The target, probable septum site-determining protein MinC from Lactobacillaceae: MQNVVLKGHKDGYVIAIHSDANFADVLAEITTLFADLQKDKKSDGTQPISFNITTGTRLLSAEEKKKIEDIVSNYPLFSIHKFTSDVMLIQDAVEMVESKVVHLNANTVRNGQIEYIKGDVLFIGNLHRGGILRATGNIFLLGNCEGIIHAGYLSDAQAIIAGNVSNAQQVRIADVVDIISEDEQKKARNSEVVVYVNDLHALDYTKRDQVKVIRPKLFAHMGGY

The starting design, a 63-residue minibinder: MPKIISTEEVYYLILFVNMYRPLKKEKDNDEIFEQLKIFFYTFGMTEEELDRFVEIAKEIFKR

The predicted pose of the binder on its target:
């Protein structure tokens, strides 16, 4: 019955298509949705109102996308910006994996030393108390980290720190700092956490499987089709 | 073999590939994969997720 749901976000409008939906029903619901939207919306300028279409665990074929685009083209007030999915073809993923570089770092960072990396870092080294591991992008921790871990240097508050931070002196993302206290150690107790800057501009801790929810842009280019 | 993969899994596959390449020079593939399995448990992967992830990575490295 409701296979197509309109959602509003700060980044614009999203149309969510249920992954299990019968496609003929999807087309009918999209037609009804845009007809109703046309009745209730007025252009506040010359530019069309743009929508992102999400499909969850479903990949739409080129033919299916074209059919949706054809329906929307009958409503000049509206346009489709892009289609996104939570999945991709394995062949596309292989190409993406082969093109991406994350800097591997195996160094020992001692008291008084700063290890600075431009980009994302996969750290397998040893960060001692009084040492600083600093990256302009994300930091993935695989080694022993007792010092200061600083991702997103200077201004990338969207960066994350993933891994065991429980033994660190301090974690930082961009300008946001937490000193690792007993309370923070409890939040990091399971050793494989993701540290991020939340909507209140404070560091928060979550599990790996929530990263897509808290940092959708980290994965956004991967889900485009 | 599944034809699709989640975009979250692709991100961790990028990490896996970048760690595997330098280790490949020092150890045979079976030892490397066993070390990587142990390592990725530190990210909280389930055994099922890790087995799937390793199988996909092995296909990439068939060269």

The site was largely hydrophobic. The binder's N-terminal segment paired with the target backbone from D86 to I90, and its first helix lay across target V97, V102, L122, F140 and F219. Binder E8 and E49 formed salt bridges with target R208.

All structures and binding effects here are model predictions, not experimental findings. Each variant was made from the baseline, the best design so far, and compared with it.

## Variant 1: I4K

I4K left the binder about as likely to bind, by the model, and was not kept. In the binder's short strand, isoleucine had rested against target V87 and M88. Lysine retained V87, reached target L59 and hydrogen-bonded to the target backbone at T57, perhaps offsetting the loss of binder E8's salt bridge.

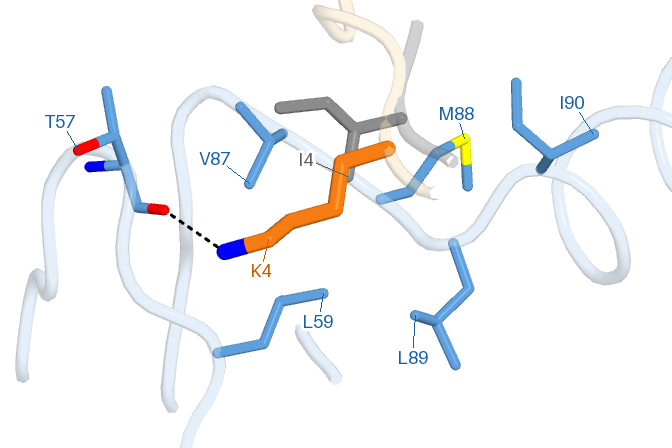
I4K near target T57, L59 and V87, with the old side chain gray, the new one orange and target residues blue. Dashes in these pictures mark polar contacts in a single prediction; the text goes by what most predictions agree on, which may be fewer bonds.

## Variant 2: I5V and I14V

With I5V and I14V, the model judged binding less likely. Strand residue I5 had covered target I90, while I14 in the first helix met target V97 and K100. Each mutation removed a carbon, possibly loosening the packing, but the variant could not be placed reliably and neither can be singled out.

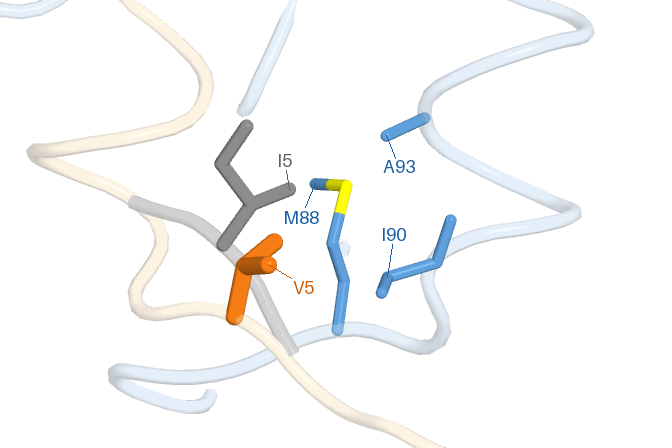
I5V with target M88, I90 and A93.

## Variant 3: L15K and N18R

L15K with N18R was less likely to bind, by the model. Both first-helix positions had touched target V102, and L15 also met target F140. Positive charges probably suited this greasy surface poorly, although no dependable pose emerged to show it.

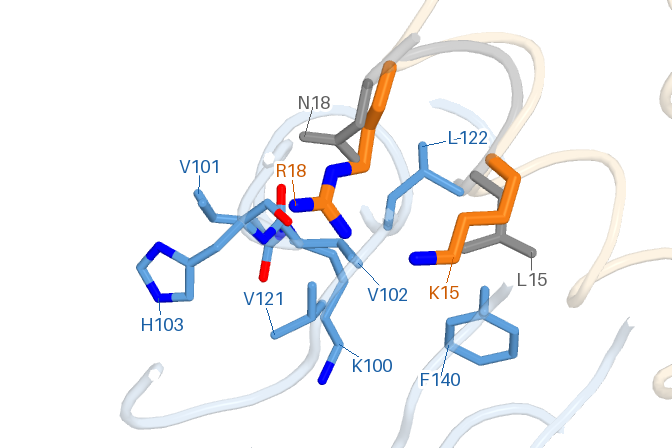
L15K and N18R laid onto the baseline pose, near target K100, V102 and F140.

## Variant 4: V10A

V10A made no real difference to the predicted likelihood of binding, and the baseline stood. In the first helix, valine had touched target M88, A93 and M222, whereas alanine reached only M88. New contacts elsewhere, including binder I14 with target M96, may have compensated.

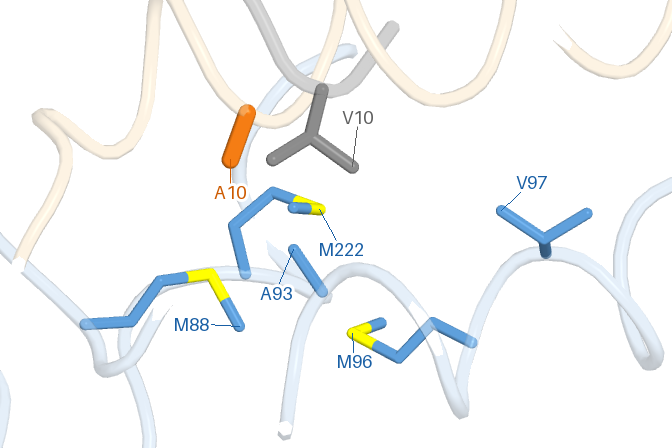
V10A with target M88, A93 and M222.

## Variant 5: F43H

The model rated F43H less likely to bind. Phenylalanine, in the loop after the second helix, had leaned on target A162. Histidine's more polar ring may fit that nonpolar spot less well, though the variant's placement was too uncertain to tell.

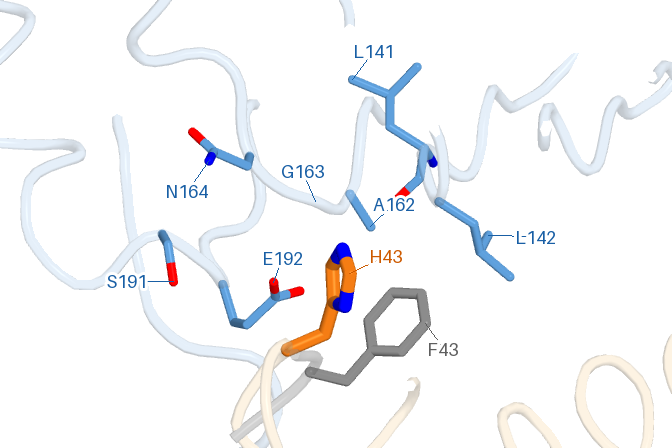
F43H laid onto the baseline pose, near target L142 and A162.

## Variant 6: N18A and I32L

N18A with I32L was far more likely to bind, by the model, and became the baseline. Alanine gave up asparagine's hydrogen bond to the backbone of target V102 but nestled against V102 and K100. In the second helix, leucine reached target I124, where isoleucine had made no lasting contact.

The pose also shifted. Binder Y11 left target F140 and L218 for K212 and P216, and hydrogen-bonded to the target backbone at R215. Better nonpolar fit may have driven this reseating, but the credit belongs to the pair.

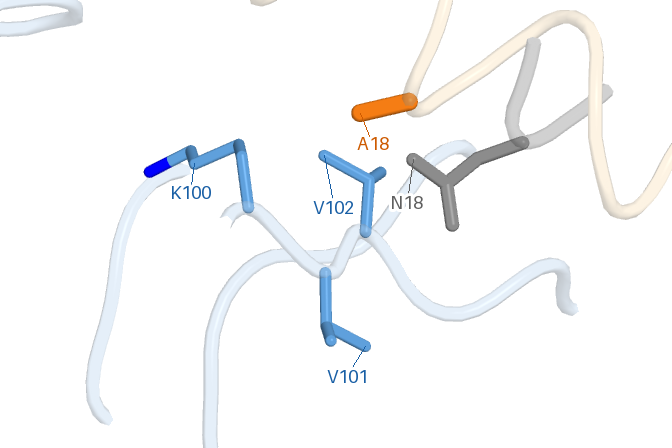
N18A with target K100, V101 and V102.

## Variant 7: P22E

P22E made binding more likely in the model and was carried forward. Both residues touched target L104, so the benefit may have come from the backbone, since proline lacks the amide hydrogen that helices use for bonding. Next door, binder R21 gained a hydrogen bond to the backbone of target V97.

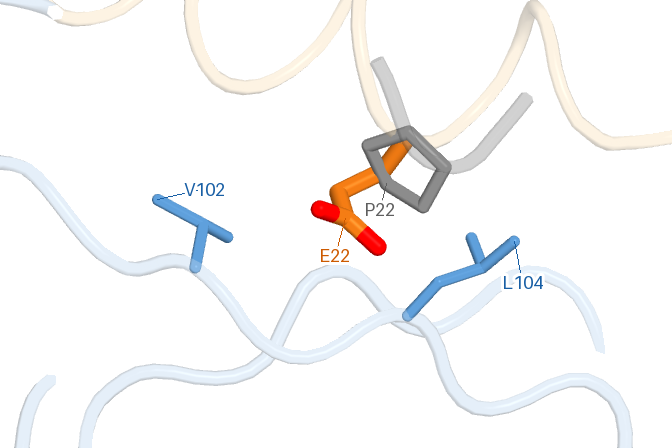
P22E with target V102 and L104.

## Variant 8: T7L

By the model, T7L was less likely to bind. At the start of the first helix, leucine kept the main-chain pairing with target D86 and added contact with target M88, but could not make threonine's side-chain hydrogen bond to the D86 backbone. That may have mattered, as may the contacts lost by binder L15, E22 and L32.

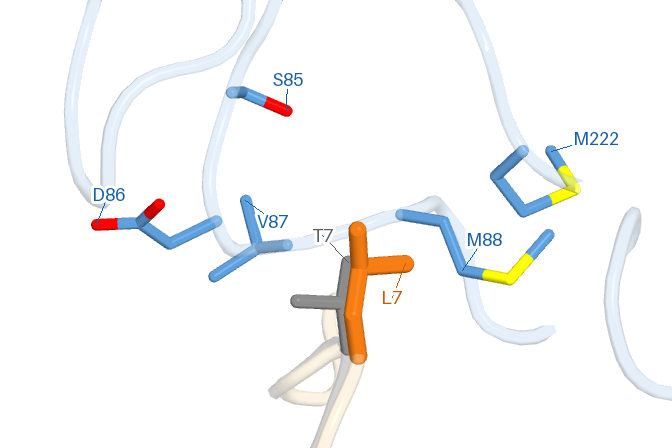
T7L with target D86, V87 and M88.

## Variant 9: Y41K

Y41K gave a new baseline, more likely to bind by the model. Neither residue at this second-helix position touched the target consistently, so any effect was presumably indirect. Elsewhere, binder E8 formed a salt bridge with target K212, and binder Y11 recovered its hydrogen bond to target R215, lost with P22E.

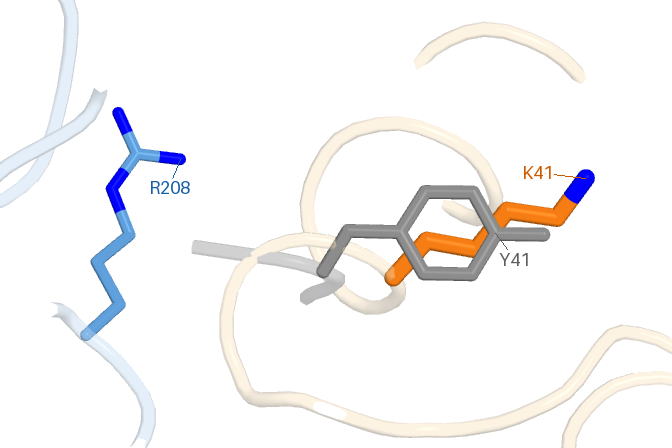
Y41K with target R208.

## Variant 10: Y11M and R63K

Y11M with R63K was far less likely to bind, by the model. Tyrosine had lain against target K212, P216 and F219 while bonding to the R215 backbone. Methionine, with neither ring nor hydroxyl, met target F140 instead, and the pose moved. The binder's terminal R63 had only grazed target V94 and E98, and lysine made no stable contact, so Y11M was the likelier cause.

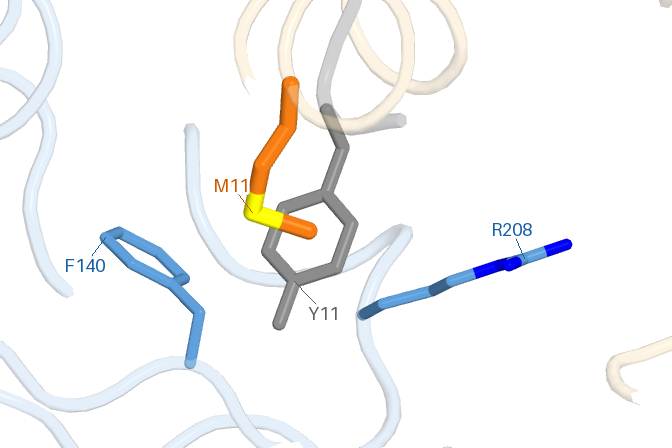
Y11M with target F140 and R208, the old binder laid onto the new pose.

## Variant 11: L15V and M19W

The model found binding far less likely with L15V and M19W, and gave no trustworthy pose. On the first helix, L15 had contacted target F140 and F219, and M19 target L122 and F140. Shortening one side chain while enlarging its neighbor may have spoiled the fit around F140.

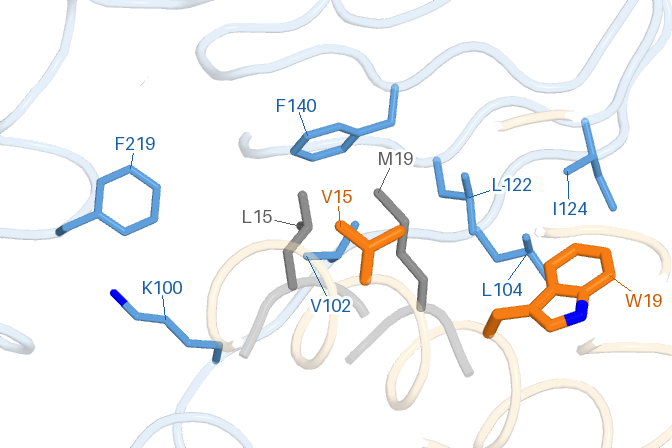
L15V and M19W with target L122, F140 and F219.

## Variant 12: M19W and E26Y

Combining M19W with E26Y left the binder far less likely to bind, by the model. Tryptophan kept methionine's partners and added target V102, while tyrosine touched target L104 from a loop, as glutamate had. However, binder Y11 lost its hold on target K212 and R215, so the extra bulk may have disturbed the helix's seating.

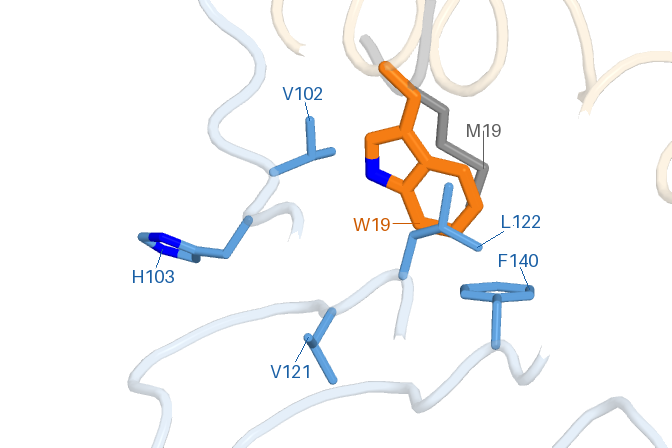
M19W with target V102, L122 and F140.

## Variant 13: Y11G

Y11G was far less likely to bind, by the model. Glycine merely brushed target F219 and A220, giving up tyrosine's packing and hydrogen bond, and it also tends to destabilize helices. This single mutation showed the importance of Y11, which the methionine variant had only suggested.

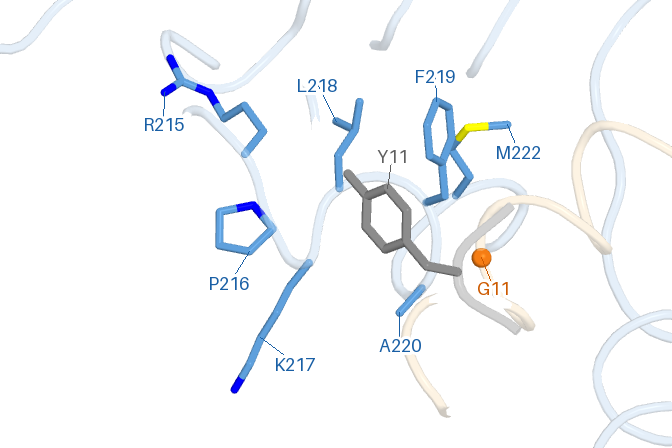
Y11G with target R215, P216, F219 and A220.

## Variant 14: E26Y and R63M

For E26Y with R63M, predicted binding was far less likely. Tyrosine extended past target L104 to A106, while methionine lost arginine's faint contacts. Binder Y11 again let go of target K212 and R215. Both variants carrying Y26 shared that loss, which casts suspicion on the large ring without isolating it.

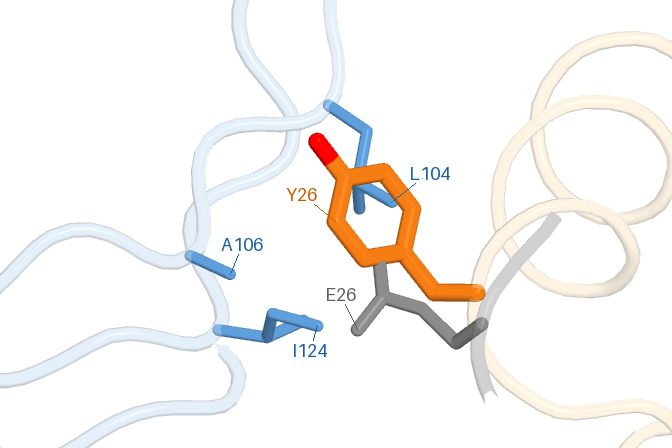
E26Y with target L104, A106 and I124.

## Variant 15: I4K and E26V

I4K with E26V was more likely to bind, by the model, and both mutations were kept. Lysine added target L59 to the existing V87 contact. Valine only skimmed target L104 and I124, but removed a charge from beside these nonpolar residues. Since I4K alone had been neutral in the starting design, E26V was the more plausible contributor.

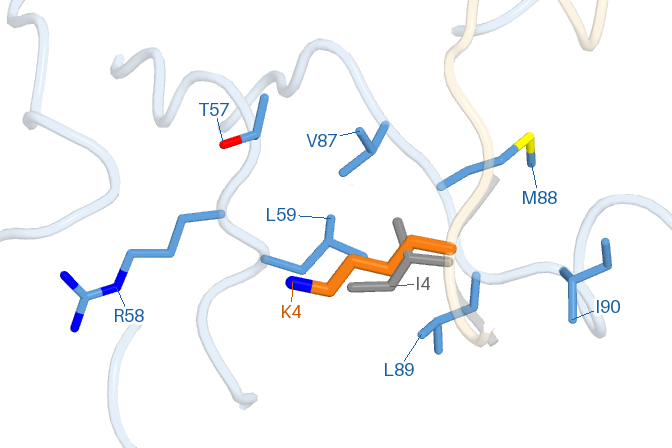
I4K with target L59 and V87.

## Variant 16: T7L and F39L

T7L with F39L was about as likely to bind, by the model, and was set aside. L7 again lacked threonine's side-chain hydrogen bond. In the second helix, L39 retained phenylalanine's contacts with target F140, L142 and A162. Either F39L offset the cost seen earlier for T7L, or that cost depended on the baseline.

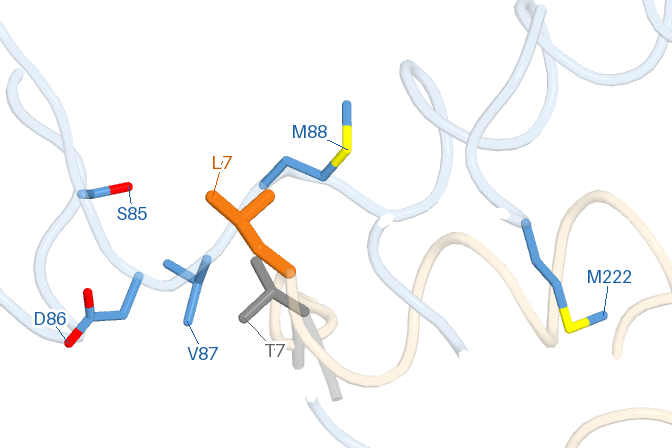
T7L with target D86, V87, M88 and M222.

## Variant 17: V26E

The reversion V26E made binding far less likely, by the model. Glutamate touched target L104 more firmly than valine had, yet binder Y11 lost its contacts with target R215 and P216. With K4 unchanged, this isolated the value of valine. Taken with the tyrosine variants, it suggested that a small, uncharged residue suited this loop.

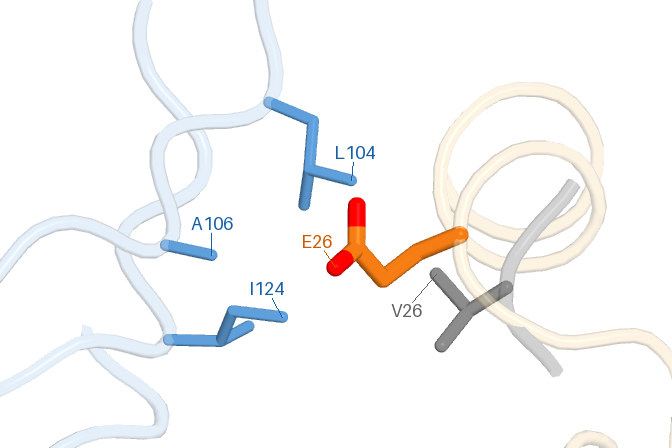
V26E with target L104, A106 and I124.

## Variant 18: V10I and I60A

The model considered V10I with I60A less likely to bind. Isoleucine kept target M88 but exchanged M96 for A93. In the third helix, alanine still reached target V94, with less surface to offer. Binder E8 and Y11 both lost target K212, though the contacts did not reveal which mutation was responsible.

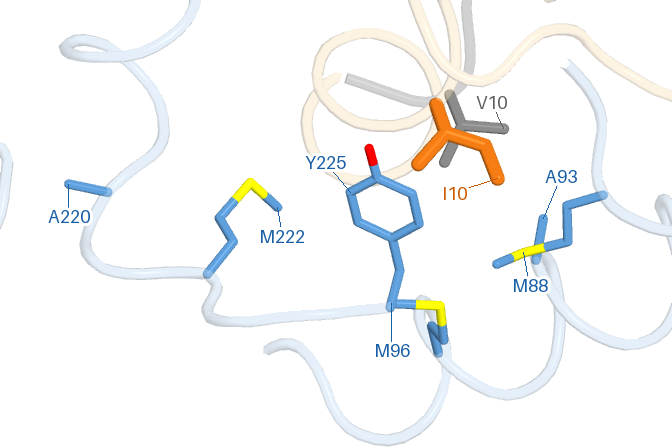
V10I with target M88, A93 and M96.

## What the predictions favor

The best design was variant 15, carrying I4K, N18A, P22E, E26V, I32L and Y41K. By the model, it was far more likely to bind than the starting design.

Its sequence: MPKKISTEEVYYLILFVAMYRELKKVKDNDELFEQLKIFFKTFGMTEEELDRFVEIAKEIFKR

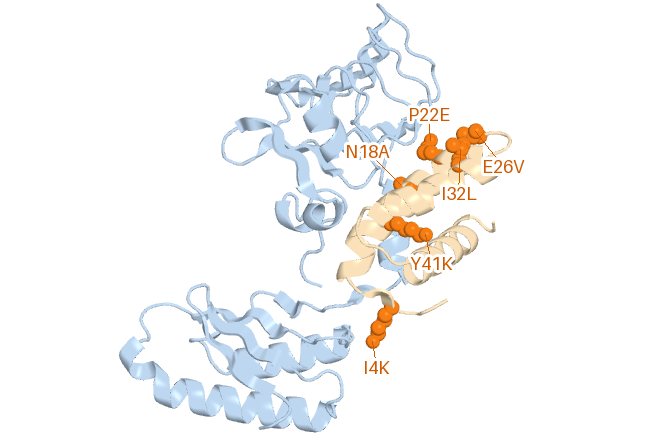
The final complex, with the target pale blue, the binder pale orange and side chains that differ from the start shown as orange spheres.

The predictions favor a binder that pairs its backbone with target D86, M88 and I90, then lays a hydrophobic helix across the neighboring surface. Binder Y11 was the clearest anchor, with its ring near target P216 and F219 and a hydrogen bond to the R215 backbone. Medium-sized nonpolar residues at binder positions 14, 15 and 19 covered target V97, L122 and F140, supported by F39 and F43. Binder A18 and L32 were favored as a pair.

Around the edges, the model preferred threonine at binder position 7, glutamate over proline at 22, valine at 26 and lysine over tyrosine at 41. It argued against removing Y11, restoring E26 or making position 43 polar. Charges at 15 and 18, and large rings at 19 or 26, also look best avoided, although these were tried only in pairs.